The target is a protein N-acetyltransferase of the RimJ/RimL family from Lachnospiraceae. The site addressed by the nanobody spans helices, strands and loops, mixing aromatic and aliphatic side chains with charged ones.

Target sequence: MNHNFVAENDKIRIKPMTDEESEQYRLLRNRKDNAPFFFTSITITKEMQRKWFEKYLCDDSQLMFSIYEKATDAFIGGVSIYGVNTKKGEAEVGRIIIDKEIASGKYYGAQSIELVSEVAKNELGLKSLYASIYSSNIPSLKAFRDAGYKDEEIKDNITKVRIEL

Starting nanobody: EVQVVESGGGLVQPGGSLRLSCAASGFTFNSPNDAMGWYRQAPGNQHERVAIIFNFGFIDYPDSVKGRFTISRDNAKNTGYLQMNSLKSEDTAVYYCATDRDLTDPGSVVYWGQGTQVTVSS

Predicted complex (target, then binder):
């Protein structure tokens, strides 16, 4: 959706993803170091991203955020809240991509999850957030657990995590 | 519980047609992040994607099936379809329907059906 939500801590800031930043996000997503976790193994073209982003701007159930490192003012990735269900008061967190060349060892994944969790609570009035993660995706599981998410279910190599807001 | 069930497989002669169905329960294909894909696996091979449709309206096919296969969705029935025309012996495989999430989500979970056999033989 076209939104204006921002959040920050002492290291990073999240803001609404712009069309220009969606291209930077696409380039990060297509890098080979992210490919081992994508099951479909498809390269996203500029046309695919543009068409998706046009639909995204008109979709009230999705929020995309750009992540910035405050010390350098550098774009370092993205994160999303999506599948917003106002009746249940819940949504999914994902689409987390962090530029490993800039952010390795800085724990920005967990911090980004914490910041979007704050937005979900304070701006969206949601009661919980969840994610479904392959149990073999150790970096993602660590980032969610470090952000305070708890294991809800483990089945068929899938770990579902949740936080109560 | 999320379940995805394929149907419509069978034996067909070369040049024939089949229509596969993918019935979903426990979720809808209309979620902002949902995609539906068809995959196939012949004995001794890895899974090959043969069609994908995204909620934002993008559709993709590999060259091996482009022009012969058509993916579609019926949101009212919570069902996806694969129309397969001009079938060849090399199309013989187990065909799987899967929910395929937005390509921007590296942590996305894919839910698979059990598969339906398609055999193209004289």
């Amino acid at each position: 959706m076209n939104h204006n939500f921002v959040a920050e801590n002492d290291k990073i800031r999240i803001k609404p993803m712009t069309d220009e930043e969606s291209e930077q996000y696409r380039l990060l997503r297509n890098r080979k170091d992210n490919a081992p976790f994508f099951f479909t193994s498809i390269t996203i073209t500029k046309e695919m991203q543009r068409k998706w982003f046009e639909k995204y701007l008109c979709d009230d159930s999705q929020l995309m955020f750009s992540i910035y490192e405050k010390a350098t003012d550098a774009f370092i990735g993205g994160v999303s809240i999506y599948g917003v269900n106002t009746k249940k008061g819940e949504a999914e967190v994902g689409r987390i991509i962090i530029d490993k060349e800039i952010a390795s060892g800085k724990y920005y994944g967990a911090q980004s999850i914490e910041l979007v969790s704050e937005v979900a609570k304070n701006e969206l009035g949601l009661k919980s957030l969840y994610a479904s993660i392959y149990s073999s995706n150790i970096p993602s599981l660590k980032a969610f657990r470090d952000a305070g998410y708890k294991d809800e279910e483990i089945k068929d190599n899938i770990t579902k995590v949740r936080i109560e807001l | 519980e999320v379940q995805v069930v394929e149907s419509g497989g069978g034996l067909v002669q070369p040049g024939g047609s089949l229509r596969l169905s993918c019935a979903a329960s426990g979720f809808t294909f209309n979620s902002p992040n949902d995609a539906m894909g068809w995959y196939r696996q012949a004995p001794g091979n890895q899974h090959e994607r043969v069609a994908i449709i995204f909620n934002f309206g993008f559709i993709d096919y590999p060259d091996s099936v482009k022009g012969r296969f058509t993916i579609s969705r019926d949101n009212a029935k919570n069902t996806g379809y694969l129309q397969m025309n001009s079938l060849k012996s090399e199309d013989t495989a187990v065909y799987y329907c899967a929910t395929d999430r937005d390509l921007t989500d590296p942590g996305s979970v894919v839910y698979w059906g059990q598969g339906t056999q398609v055999t193209v033989s004289s």

None of these binders was made or assayed, and all structures and outcomes were computed. Numbering runs sequentially along each chain, without an antibody scheme. Each variant was built on, and compared with, the best design so far, called the incumbent.

## Variant 1

G57Y/V109N came out far behind in the prediction. In CDR2, Gly57 had grazed target Lys51, while Val109 in CDR3 had rested against target Ser132, Ile133 and Ile158. Polar asparagine may suit that largely hydrophobic patch poorly, but the variant could not be placed reliably.

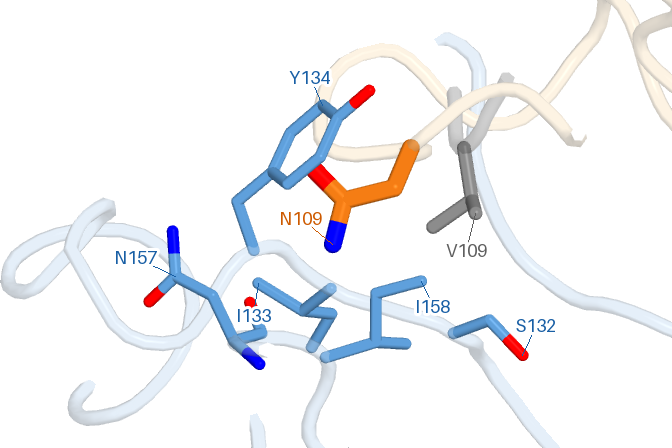
V109N overlaid on the earlier pose near target Ser132, Ile133 and Ile158, with the old side chain gray, the new one orange and target residues blue. Throughout, dashed lines are the polar contacts of just the one model drawn; only those that persist from model to model count as bonds in the text.

## Variant 2

N33I/T104V/P106W/V109H was predicted to bind more weakly. Binder Asn33 had hydrogen-bonded to target Arg95, which an isoleucine side chain cannot do. Binder Pro106 had fitted against target Phe38 and Ile97, where tryptophan may be too bulky. Without a dependable pose, neither explanation could be checked.

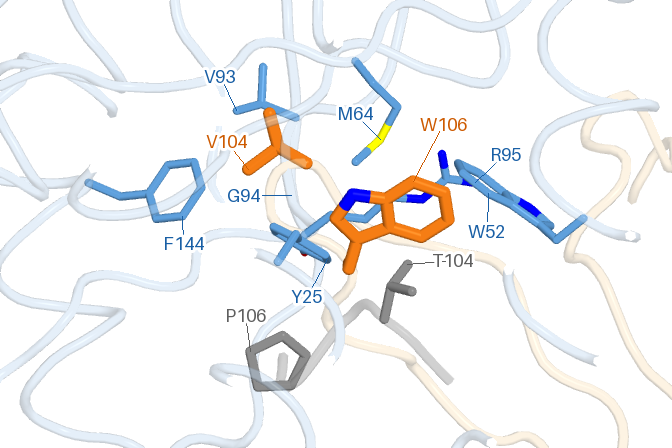
T104V and P106W overlaid on the earlier pose, near target Tyr25, Trp52 and Arg95.

## Variant 3

P32S/S108D finished about level in the prediction and was not kept. In CDR1, serine gave up proline's packing on target Gln62 and only brushed target Gly83. Binder position 108 stayed at the margin near target Tyr134, perhaps explaining why a charge was tolerated.

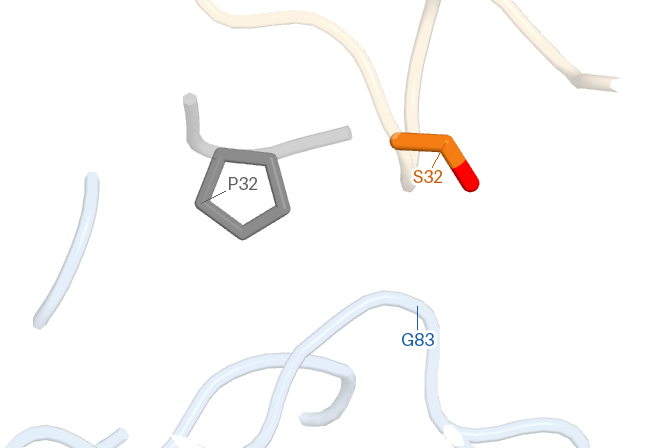
P32S beside target Gly83, with the old binder overlaid on the new pose.

## Variant 4

S31N/P32L came out ahead in the prediction and became the incumbent. Binder Ser31 had lacked a steady partner, whereas asparagine hydrogen-bonded to target Arg95. Leucine exchanged proline's contact with target Gln62 for packing against target Lys55, Tyr56 and Asp59. Longer reach plausibly helped at either CDR1 position.

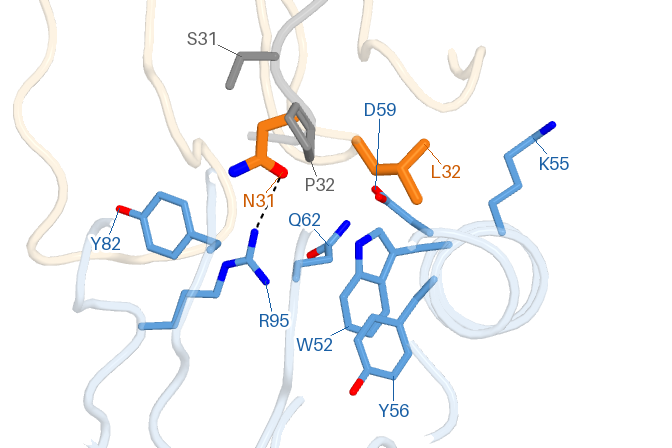
P32L and S31N with target Lys55, Tyr56, Asp59 and Arg95.

## Variant 5

With F56I/L103T/P106R/Y111V, predicted binding was far weaker, and no trustworthy pose emerged. The binder lost the Phe56 ring that had lain against target Met48, Lys51 and Trp52, and the Tyr111 ring beside target Ile158. Arginine also put a long, charged side chain where proline had met target Asn34 and Ile97. Any of these could have hurt.

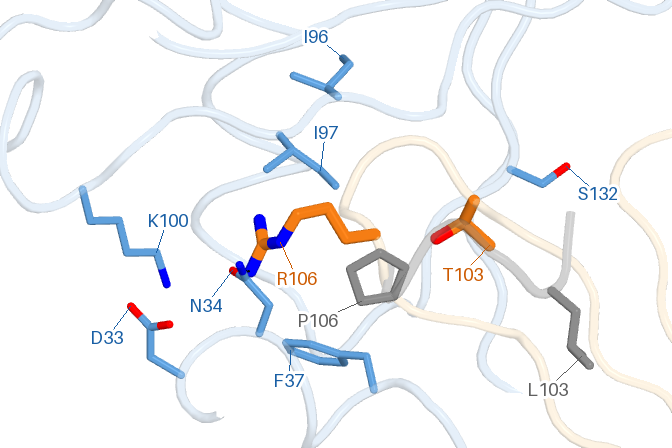
P106R and L103T with target Asn34, Phe37 and Ile97.

## Variant 6

T104S/Y111R fell behind in the prediction. Binder Thr104 had made a backbone hydrogen bond to target Arg29 and touched target Ile44, while serine simply packed against that arginine. Binder Arg111 retained the contact with target Ile158, but binder Asn33 lost its bond to target Arg95. The missing hydrogen bonds may account for the decline.

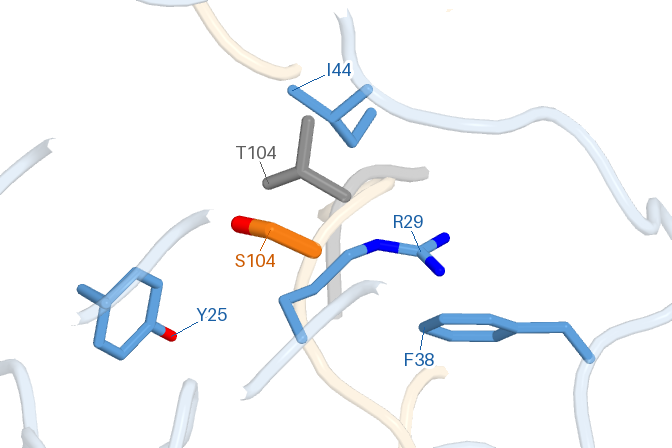
T104S with target Tyr25, Arg29, Phe38 and Ile44.

## Variant 7

L32V/F58L was predicted to bind more weakly. Valine lay against target Asp59 and Gln62, no longer reaching target Lys55 and Tyr56. In CDR2, Leu58 kept target Met48 but lost the ring's contacts with target Glu47 and Lys51. Both smaller side chains apparently covered less of the helix.

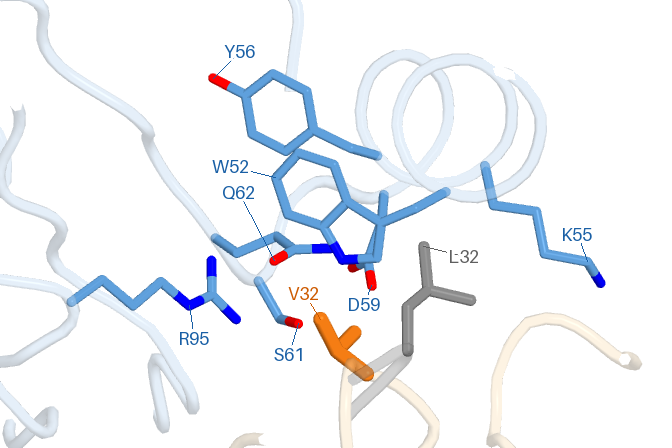
L32V with target Lys55, Tyr56, Asp59 and Gln62.

## Variant 8

The prediction put F56Q/R101N/L103D/V110Y far behind. The replacements removed the aromatic ring of binder Phe56 and the charge that had paired binder Arg101 with target Glu92. They also put an acid where leucine had met target Thr40. The complex could not be modelled with confidence, leaving the cause unresolved.

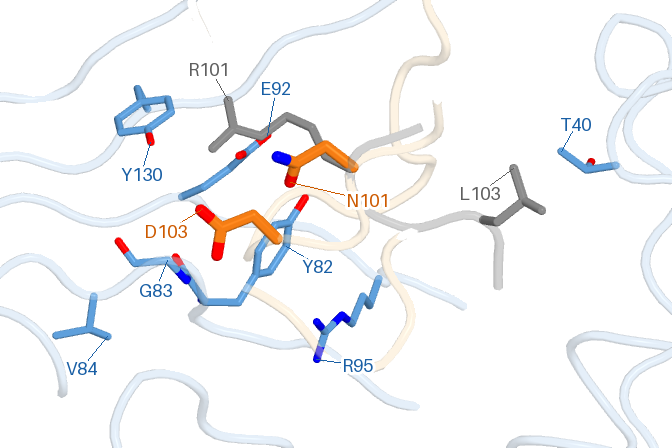
L103D and R101N overlaid on the earlier pose, near target Thr40, Glu92 and Arg95.

## Variant 9

N33G/F56Y/D100A/T104S was predicted to bind more tightly, and all its replacements were carried forward. Binder Tyr56 hydrogen-bonded to the backbone of target Met48, and binder Ser104 bonded to target Arg29 while packing on target Ile44. Glycine surrendered asparagine's bonds to target Trp52 and Arg95.

Binder Asp100 had only skimmed target Thr40, and alanine had no steady partner, so direct contacts would not explain a benefit there. T104S had also appeared in variant 6, which fell behind, so the accompanying replacements evidently mattered.

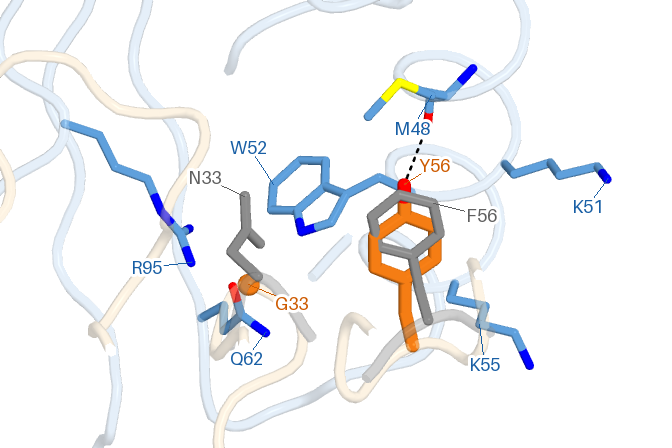
F56Y and N33G with target Met48, Trp52 and Arg95.

## Variant 10

Y56I/D105K came out far behind in the prediction. Isoleucine retained target Trp52 and Lys55 but lost target Lys51 and the bond to target Met48. In CDR3, lysine forfeited aspartate's hydrogen bond to the backbone of target Arg95 and brought a positive charge beside that arginine, probably an unfavorable pairing.

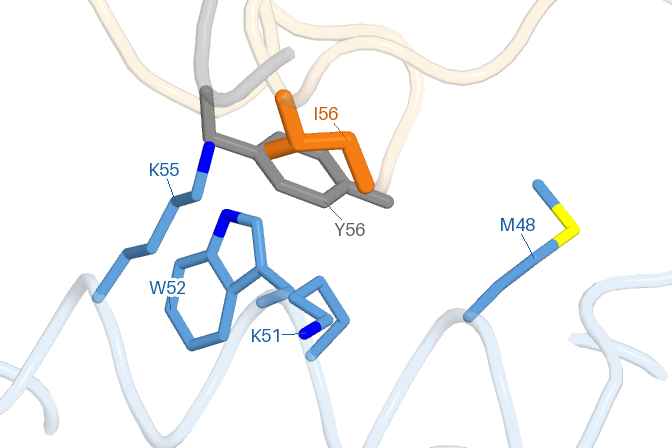
Y56I with target Met48, Lys51, Trp52 and Lys55.

## Variant 11

For L32N/L103H/D105E/P106M, the prediction was weaker binding. Binder Glu105 left target Arg95 for a salt bridge with target Lys100, and binder Met106 met target Ile96 and Ser140. Binder Asn32 bonded to the backbone of target Trp52 but lost much of leucine's packing. The pose shifted, and the new contacts seemingly failed to repay the losses.

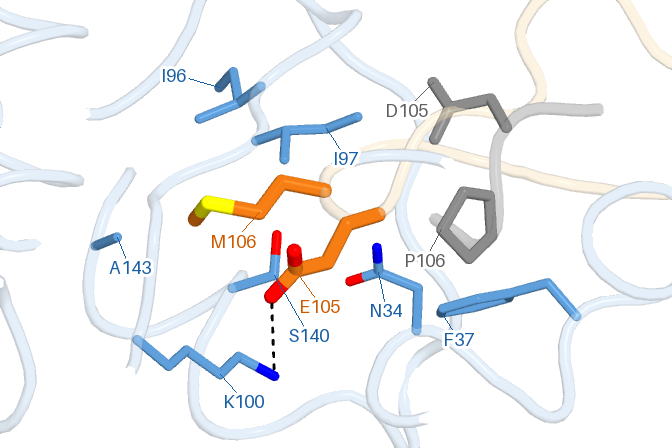
P106M and D105E near target Ile96, Lys100 and Ser140, with the old binder overlaid on the new pose.

## Variant 12

L32P/S104G was predicted to bind far more weakly. Proline touched target Trp52 but lost target Tyr56 and Asp59. Glycine, lacking a side chain, kept neither serine's bond to target Arg29 nor its packing on target Ile44. It may also have loosened CDR3.

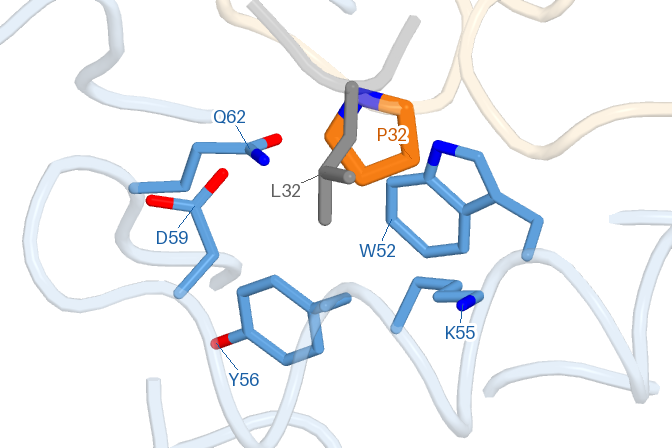
L32P with target Trp52, Tyr56 and Asp59.

## Variant 13

L32I/V109D landed far behind in the prediction, with no reliable pose. Isoleucine preserved hydrophobicity in CDR1, although it branches differently from leucine. Aspartate introduced a charge where valine had nestled against target Ser132, Ile133, Tyr134 and Ile158. Burying that charge would probably be costly, but its effect was not isolated.

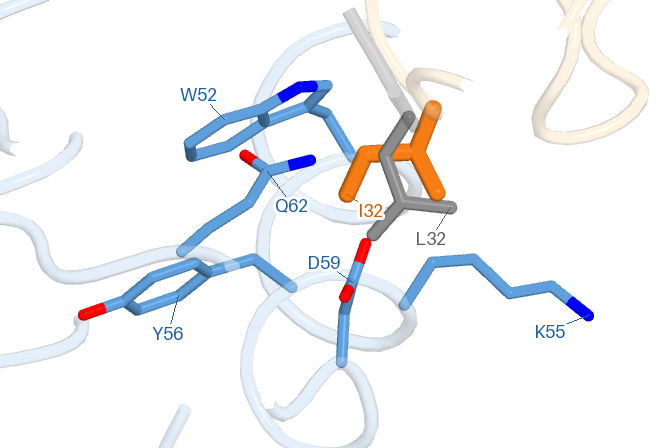
L32I with target Lys55, Tyr56, Asp59 and Gln62.

## Variant 14

L32D/G33H/Y56W/L103S trailed the incumbent in the prediction. Binder Asp32 formed a salt bridge with target Lys55 but sat near target Asp59, where repulsion may have offset the gain. Binder His33 bonded to target Trp52, while binder Trp56 lacked tyrosine's bond to target Met48. The pose moved, and binder Glu1 lost its salt bridge with target Lys155.

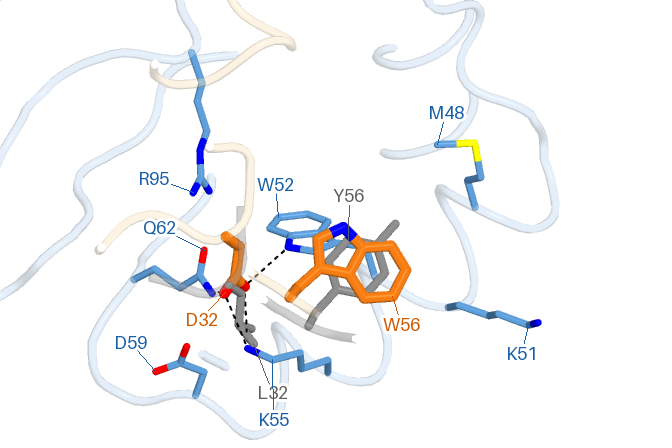
L32D and Y56W with target Met48, Trp52, Lys55 and Asp59.

## Variant 15

G33N/Y56F came out far ahead in the prediction and became the incumbent. Where glycine had made only glancing contact, asparagine hydrogen-bonded to target Trp52 and Gln62 and packed against target Trp52 and Arg95. Phenylalanine lay against target Met48, Lys51 and Trp52, suggesting that tyrosine's hydroxyl was dispensable.

Both replacements reversed parts of variant 9, a reminder that a favorable combination need not be favorable in every part.

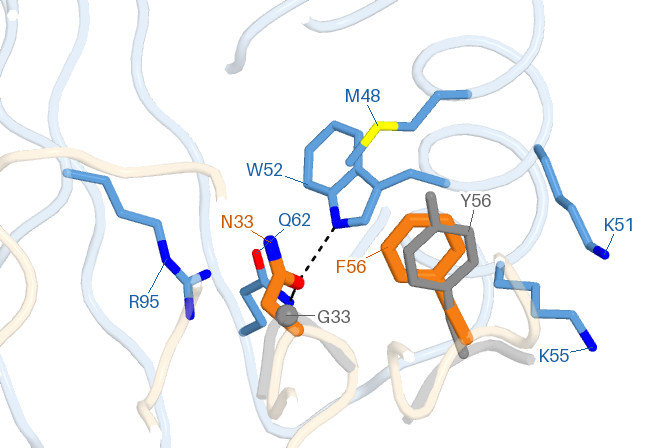
Y56F and G33N with target Met48, Trp52, Gln62 and Arg95.

## Variant 16

F56Y/V109F was predicted to bind far more weakly. Tyrosine regained its bond to the backbone of target Met48, but binder Phe109 lost valine's contact with target Ile158. The pose shifted, and binder Leu32 came away from target Trp52 and Tyr56. Since variant 9 had accommodated F56Y, excess bulk at 109 is a plausible cause, though tyrosine may have contributed.

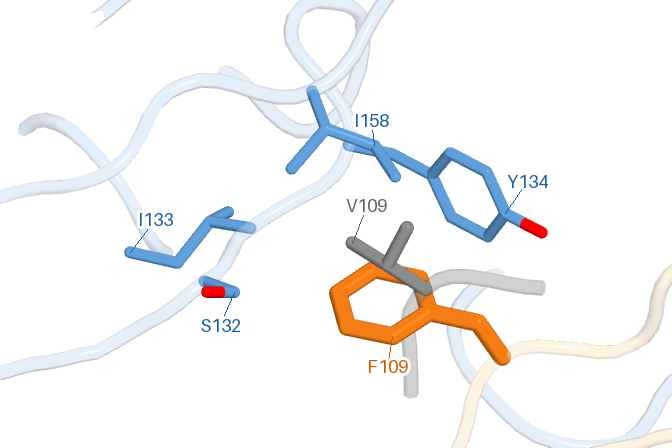
V109F with target Ser132, Ile133, Tyr134 and Ile158.

## The resulting design

Variant 15 was the best overall, far ahead of the start in the prediction. Its net replacements were S31N/P32L/D100A/T104S.

Final nanobody: EVQVVESGGGLVQPGGSLRLSCAASGFTFNNLNDAMGWYRQAPGNQHERVAIIFNFGFIDYPDSVKGRFTISRDNAKNTGYLQMNSLKSEDTAVYYCATARDLSDPGSVVYWGQGTQVTVSS

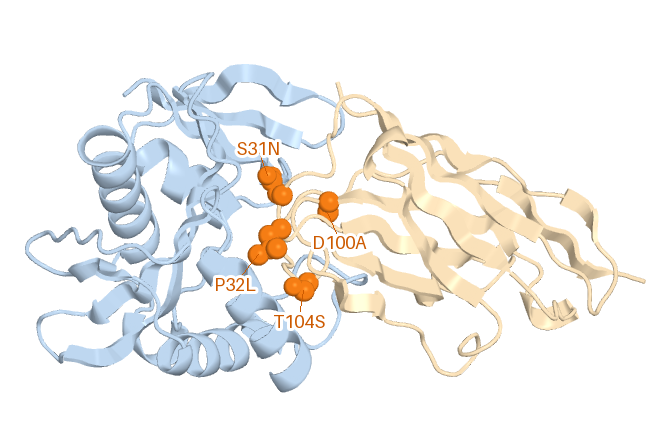
The final complex, with the target pale blue, the binder pale orange and side chains differing from the start as orange spheres.

## What this target wants

Because replacements always came in groups, preferences at single positions are inferences. Along the target helix bearing Met48 and Trp52, the predictions favor leucine at binder position 32, a hydrogen-bonding asparagine at 33 and phenylalanines at 56 and 58. In CDR3 they favor a small hydroxyl side chain at 104 beside target Arg29, together with alanine at 100, and a compact, hydrophobic valine at 109 against target Ile133 and Ile158.

The favored design also kept binder Asp102 paired with target Arg29 and Arg95, binder Asp105 against target Arg95, and the backbone of binder Val110 bonded to target Tyr134. Framework residues Tyr39, His47 and Trp112 covered the target loop at Phe39 and Thr40, although they were never varied.

The predictions argue against polar, charged or bulky residues at binder position 109, large replacements for Pro106, lysine at 105, glycine at 104, an acid at 32, and loss of the aromatic ring at 56.